Side-chain chemistry of a nanobody interface with a SET domain protein

The site on this eukaryotic SET domain-containing protein poses a mixed chemical problem. Aromatic helical side chains lie among polar loops, with basic residues in one stretch and acidic residues in another. A binder must cover the nonpolar surfaces while replacing the hydrogen bonds that buried polar groups would otherwise make to water.

Target sequence: MATPSNKTDIPLQRFPHLYIKVDTPKGRGVFATEIIPAKTVIEVCPVLVLGLDENKKHIEYTSLYHYTYNWPILDDFGKKQVAQAVILGLGSMFNHSNQNQNVVWERDPERLIITYKALRDIPVGEELCISYGSHLTFKDTDDAPDPMDPDEELEQLNSIQID

Starting nanobody (VHH): EVQLVESGGGLVQPGGSLRLSCVGSGRNLNHYLPGWYRQAPGQEPEFLARIYNAYLTIYADSVKGRFTISRDLAKSTVYLQMDYLKPEDTAVYYCNAYHPKLGGEAWGQGTQVTVSS

Predicted starting complex, target first:
Amino acid sequence: MATPSNKTDIPLQRFPHLYIKVDTPKGRGVFATEIIPAKTVIEVCPVLVLGLDENKKHIEYTSLYHYTYNWPILDDFGKKQVAQAVILGLGSMFNHSNQNQNVVWERDPERLIITYKALRDIPVGEELCISYGSHLTFKDTDDAPDPMDPDEELEQLNSIQID
Amino acid sequence: EVQLVESGGGLVQPGGSLRLSCVGSGRNLNHYLPGWYRQAPGQEPEFLARIYNAYLTIYADSVKGRFTISRDLAKSTVYLQMDYLKPEDTAVYYCNAYHPKLGGEAWGQGTQVTVSS
């Protein structure tokens, strides 16, 4: 029996040679057990989008908030809003490092997935790190621009307007 | 922006105790995880402890059993209780706030702890 192929079918994948180290200064972190070549899709993660009131009244006062991503949505009136999404995969465990970023990510709000890709070759034993900024660059040097203040980024996302 | 101010450093004898305080202020302070680091001259900064929530605190092996991180949410204050201090604990101690969702960090100015007889 052939599997139907249409635009709603979402192929999932995860690079298998990863492990969690439990005692990093930023908590748990995800590390490579084998080299990950540049441009490798590390993981395609489905997301669960949480309600706006649910987040405001409950989630942001819990540990779960620390693992959510800001997620653009349209509310019941068609107005653009920023919700929180739970990443159902290892991607929620990646720590941030602007200086050593080696993973980039991209939301797909229509398909409700987030995709993680290697920005560069990731050696064995290196931690997989994302950046909270939206700057996707190849870097040959250690002199990266300073990252945006997390509060500024959240405010920019929260200030998104819909006509 | 989050701002952090440490206090409570000083001179203490080996085997003694000291309690550091860190007062936090700023918007969305509750989204940050508090922690402590130290740095001795000529050394890289060393992670000591971080509070994730009421049930999860992480300590570096070098200080487990001797140091205790705690917080008073009403006062927006984080403490580091240091017991059985040794000369090798001599360092500048820094309060740190980490935003795990967005990746930012804030640091205090540091407070000197000197353990000497």
């Amino acid at each position: 029996m052939a599997t139907p192929s249409n635009k709603t079918d979402i192929p999932l994948q995860r690079f298998p040679h990863l492990y969690i180290k439990v005692d990093t200064p930023k908590g748990r972190g995800v590390f490579a057990t084998e080299i990950i070549p540049a441009k490798t899709v590390i993981e395609v993660c489905p997301v669960l989008v949480l309600g706006l009131d649910e987040n405001k009244k409950h989630i942001e006062y819990t540990s779960l908030y620390h693992y959510t991503y800001n997620w653009p949505i349209l509310d019941d009136f068609g107005k653009k809003q920023v919700a929180q999404a739970v990443i159902l995969g290892l991607g929620s465990m990646f720590n941030h490092s602007n200086q050593n970023q080696n993973v980039v990510w991209e939301r797909d709000p229509e398909r409700l997935i987030i995709t993680y890709k290697a920005l560069r070759d990731i050696p064995v034993g290196e931690e997989l790190c994302i950046s909270y900024g939206s700057h996707l660059t190849f870097k040959d040097t250690d002199d990266a621009p300073d990252p945006m203040d997390p509060d500024e980024e959240l405010e920019q996302l929260n200030s998104i307007q819909i006509d | 922006e989050v701002q952090l101010v440490e206090s409570g450093g000083g001179l203490v004898q080996p085997g003694g105790s000291l309690r550091l305080s860190c007062v936090g202020s700023g918007r969305n302070l509750n989204h940050y995880l508090p922690g402590w680091y130290r740095q001795a001259p000529g050394q890289e900064p060393e992670f000591l402890a971080r509070i994730y929530n009421a049930y999860l605190t992480i300590y570096a092996d070098s200080v487990k059993g001797r140091f205790t991180i705690s917080r008073d949410l009403a006062k927006s204050t984080v403490y580091l209780q240091m017991d059985y201090l040794k000369p090798e604990d001599t360092a500048v101690y820094y309060c740190n706030a980490y935003h795990p969702k967005l990746g930012g960090e804030a640091w205090g100015q540091g407070t000197q702890v000197t353990v000497s007889s």

Residues are numbered sequentially along each chain, not by an antibody scheme. All structures and binding effects here come from calculation rather than experiment. Each mutant is made from, and compared with, the best design so far, called the working design.

1. H31G, in CDR1, decreases predicted affinity. The original histidine packs against Y65 in a target helix, whereas the mutant cannot be placed reliably on the target. Glycine removes the ring and loosens the backbone, and either effect could be responsible.

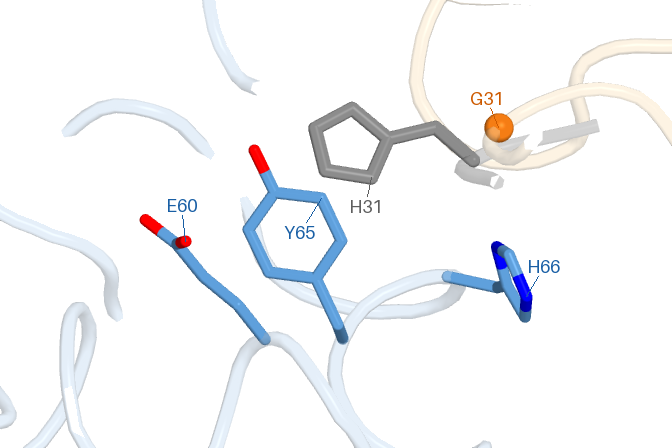
H31G beside target E60, Y65 and H66, with the old side chain in gray, the new in orange and target residues in blue. Throughout, dashed lines are the polar contacts of just the one model drawn; the description keeps to bonds found in a majority of the models.

2. N28W, Y52H and K101L together weaken the modelled interaction, leaving no dependable pose. Binder N28 only grazes the target, but Y52 in CDR2 hydrogen-bonds to the backbone of target K26 and G27, and K101 in CDR3 bonds to target T68, N70 and Q84. Leucine cannot supply those side-chain bonds, a plausible cost that is not isolated here.

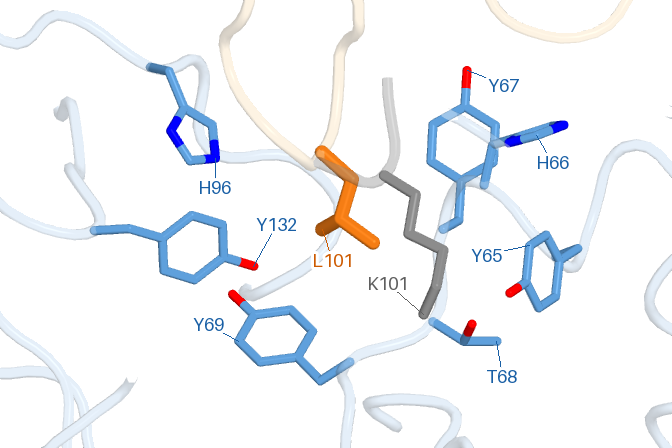
K101L beside target Y65 through Y69, H96 and Y132.

3. L33N, H99Y and G103R are disfavored by the calculation, and the binding geometry becomes uncertain. Binder L33 originally packs against target H66, while H99 and G103 make little contact. A more polar residue at 33 or added bulk in CDR3 may be to blame.

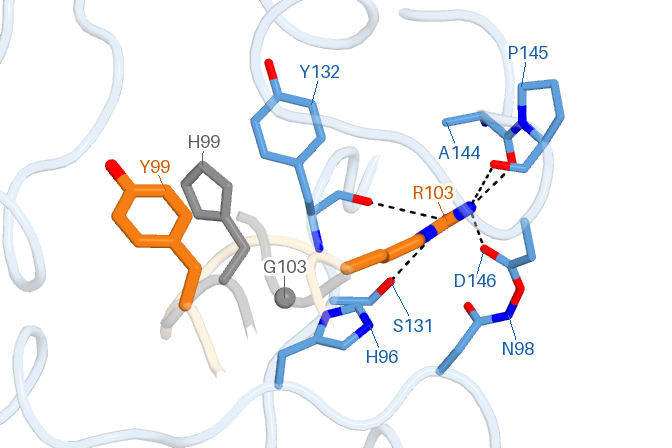
G103R and H99Y with target H96, N98, Y132 and nearby residues.

4. With N28L, P100T and G104R, predicted affinity falls and no credible pose emerges. Of the residues replaced, only P100 engages the target substantially, resting on H66 and bonding through its backbone to H96. Replacing a proline and a glycine could also reshape CDR3.

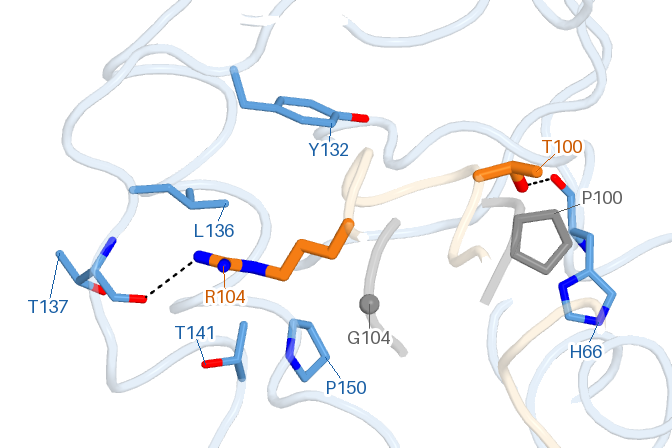
P100T and G104R with target H66, Y132, P150 and nearby residues.

5. H99D, L102R and G104D make the modelled interaction weaker, again without a reliable placement. Binder L102 originally lies against target Y132 and P150, and the other two positions have no steady contact. Adding charges at and around this hydrophobic contact may be costly. The starting sequence remains the working design.

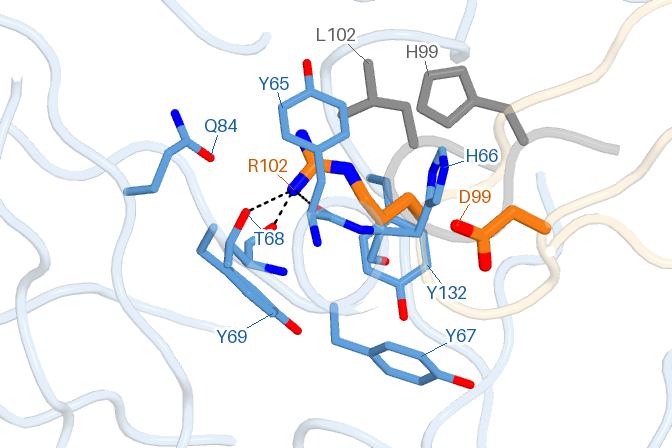
L102R and H99D with target Y65 through Y69, Q84 and Y132.

6. L33F and Y52M increase predicted affinity, and both are carried forward. Phenylalanine keeps the packing against target H66 and offers the imidazole an aromatic partner. Methionine gives up the tyrosine's hydrogen bonds to the target backbone and packs along K26 and G27. Those bonds are evidently dispensable in this pairing, although the gain cannot be assigned to either substitution.

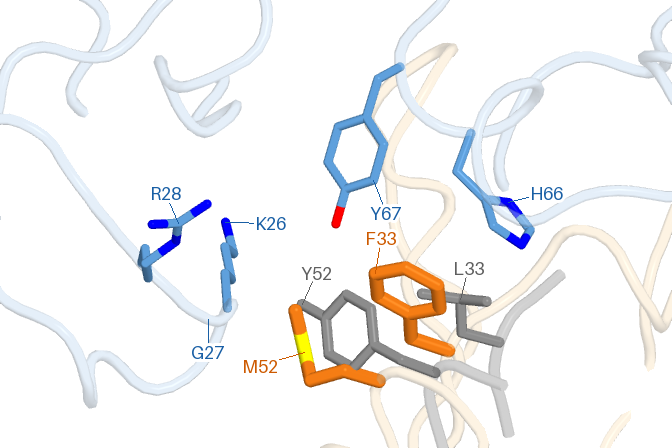
Y52M and L33F with target K26, G27, R28, H66 and Y67.

7. Y98W and K101S are strongly disfavored by the calculation, which no longer settles on a pose. Binder Y98 had packed against target K26 and H96, and K101 had reached past Y65 and H66 to bond with T68, N70 and Q84. Serine is probably too short for that task, though the larger tryptophan may contribute too.

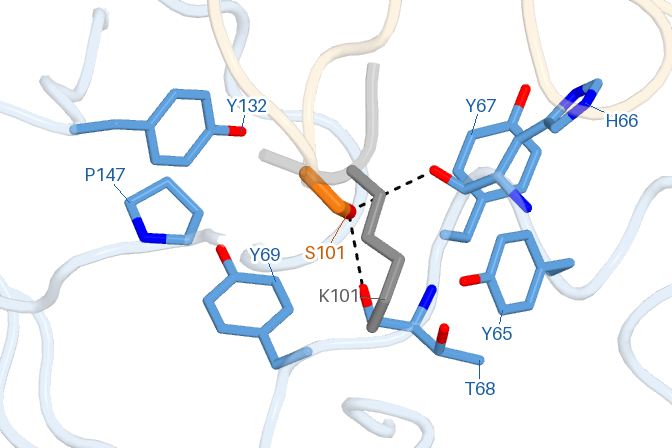
K101S beside target Y65 through Y69, Y132 and P147.

8. P100R strengthens the modelled interaction and joins the working design. Where proline rested on target H66, arginine packs against Y67 and hydrogen-bonds to N95 and the backbone of H66, S92, M93 and F94, while the backbone bond to H96 persists. A guanidinium group suits such a cluster of acceptors, which likely explains the gain. The pose also shifts: binder H31 bonds to the target E60 backbone, binder H99 engages target Y65, and binder K101 loses target N70.

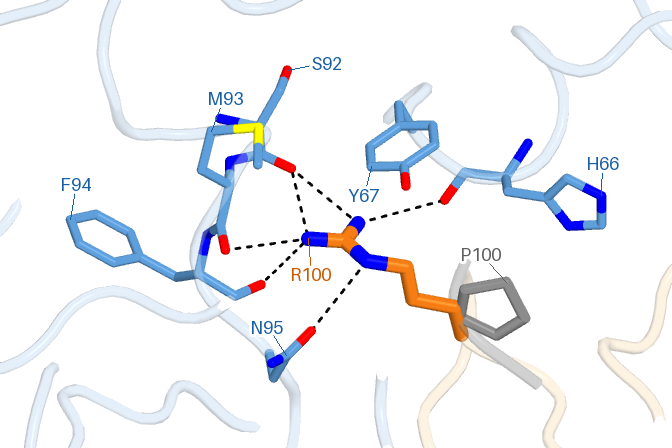
P100R with target H66, Y67 and S92 through N95.

9. R100G and G103H cause a large decrease in predicted affinity. Glycine forfeits the arginine's network and only brushes target H66, and in the shifted pose binder H99 loses its bond to target Y65. The new histidine packs against target H96, but this apparently falls well short of compensating.

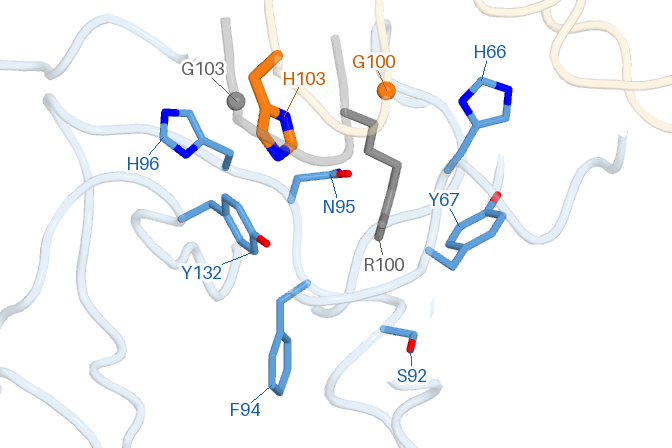
R100G and G103H with target H66, Y67, S92, F94, N95, H96 and Y132.

10. R27I, Y98W and R100T make the modelled interaction much weaker. Binder position 27 has no steady contact before or after, and tryptophan packs on target K26 as tyrosine did. Threonine retains bonds to target H66 and H96 but loses Y67 and the S92 to N95 segment, and the pose moves. Losing the arginine's reach is the likeliest cause.

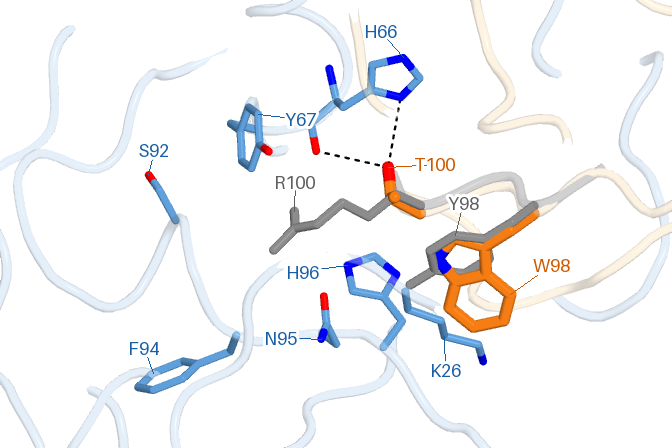
R100T and Y98W with target K26, H66, Y67, S92 and F94 through H96.

11. I58V, L102I and G103D are favored by the calculation, and all enter the working design. Valine in CDR2 preserves the packing on target D23. Position 102 trades target Y132 for P150 and L154, and its backbone bonds to target N98. Where glycine hardly touched, aspartate forms a salt bridge with target K26, packs on H96 and S97, and bonds to the N98 backbone. The pose shifts, bringing binder N28 and H31 into hydrogen bonds with target D151. The charge pair is an attractive explanation, but the three substitutions are not separated.

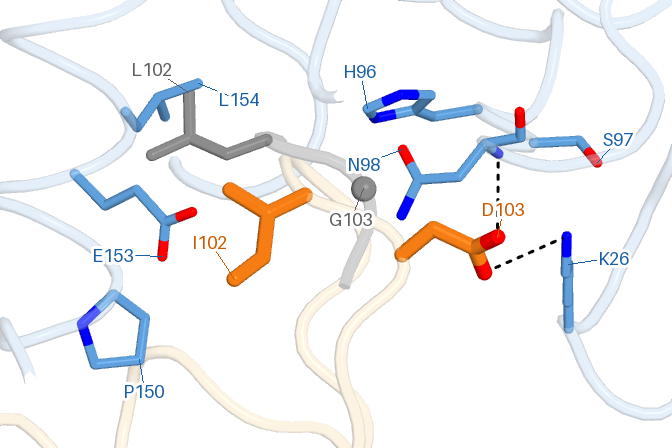
L102I and G103D with target K26, H96 through N98, P150, E153 and L154.

12. D103Q lowers predicted affinity. Glutamine keeps the packing and adds hydrogen bonds to target H96 and N98, but cannot form the salt bridge with K26. Binder N28 and H31 also lose target D151. Extra neutral bonds thus seem a poor substitute for the charge pair and the arrangement that accompanies it.

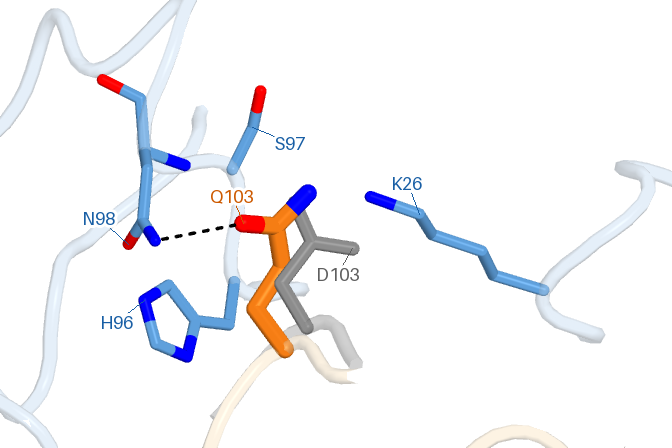
D103Q with target K26, H96, S97 and N98.

13. With R50H, V58G and K101R, the modelled interaction gets weaker. Histidine exchanges a bond to the target P25 backbone for one to T24 and packs on P25 and G27, while glycine nearly abandons target D23. Binder M52 moves from target K26 and G27 to H66 and Y67. Arginine at 101 keeps most of the lysine's contacts and adds target N70, so the cost may lie in the rearranged CDR2, although this is uncertain.

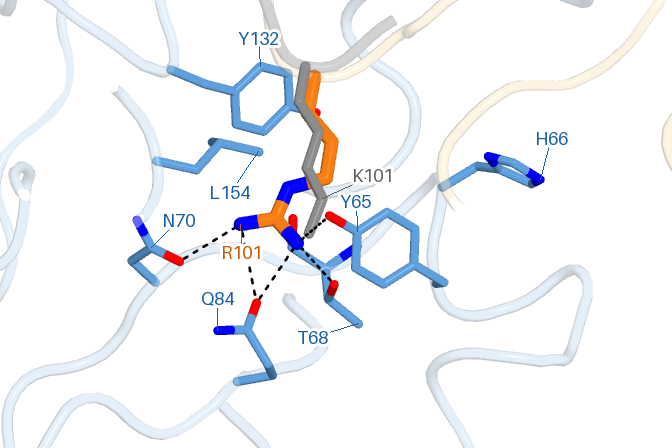
K101R with target Y65, H66, T68, N70, Q84, Y132 and L154.

14. K101R and D103E decrease predicted affinity. Glutamate preserves the salt bridge to target K26, and arginine bonds to target T68, N70 and Q84. However, binder positions 101 and 102 both lose target L154, I102 loses its bond to target N98, and binder H31 loses target D151. The longer side chains may displace their neighbors even though the charges are conserved.

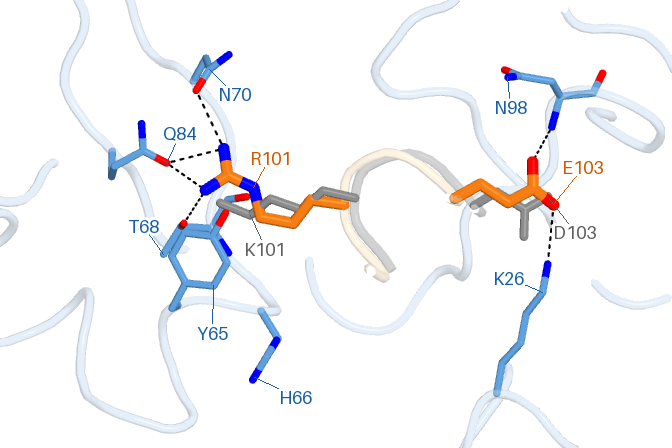
K101R and D103E with target K26, Y65, H66, T68, N70, Q84 and N98.

15. Y32I and F33Y are disfavored by the calculation. Position 32 remains marginal and position 33 still packs on target H66, so the direct contacts explain little. The pose shifts, however: binder R100 gains contacts with target H66 and Y132, while binder N28 and H31 lose target D151 and H31 loses its bond to Y65. The cost may therefore arise indirectly, through the placement of CDR1.

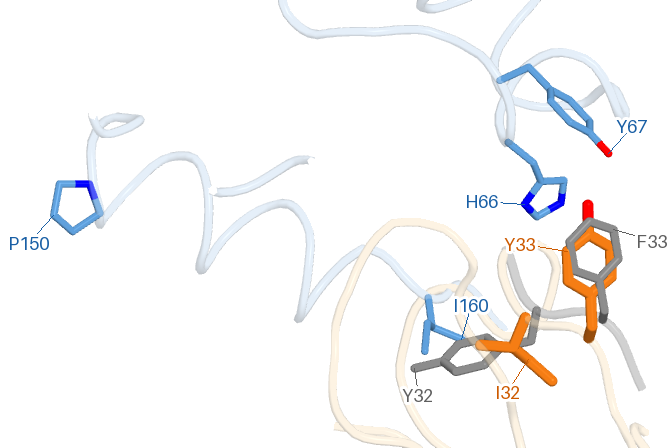
F33Y and Y32I with target H66, Y67, P150 and I160.

The best design overall is mutant 11, which carries L33F, Y52M, I58V, P100R, L102I and G103D. Its predicted affinity is far higher than that of the starting nanobody, and its modelled interface is of moderate confidence.

Final sequence: EVQLVESGGGLVQPGGSLRLSCVGSGRNLNHYFPGWYRQAPGQEPEFLARIMNAYLTVYADSVKGRFTISRDLAKSTVYLQMDYLKPEDTAVYYCNAYHRKIDGEAWGQGTQVTVSS

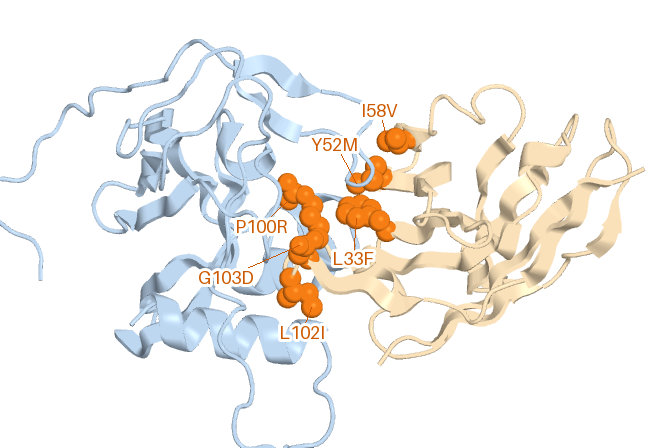
The final complex, with the target in pale blue, the binder in pale orange and side chains that differ from the start as orange spheres.

The predictions favor an interface centered on CDR3. The clearest preferences, each supported by a single substitution, are arginine at binder position 100, reaching the target backbone around S92 to F94, and aspartate at 103, opposite target K26. Between them, the best design has lysine at 101, bonding to target T68 and Q84, and a hydrophobic residue at 102 against target P150 and L154.

Around this core, the calculations favor histidine at 31 against target Y65 and D151, and phenylalanine at 33 on target H66 together with methionine at 52 along target K26 and G27. Binder R27 and H99 also engage the target's acidic stretch from D149 to E152 in the final model, though neither is tested alone.

The changes to avoid, on these predictions, are removing the side chain at 31, shortening it at 100 or neutralizing it at 103. Replacing K101, or lengthening 101 and 103 together, also fares poorly, although that evidence comes only from combined substitutions. A new hydrogen bond appears to be of little value when it comes at the expense of a charge pair or of neighboring contacts.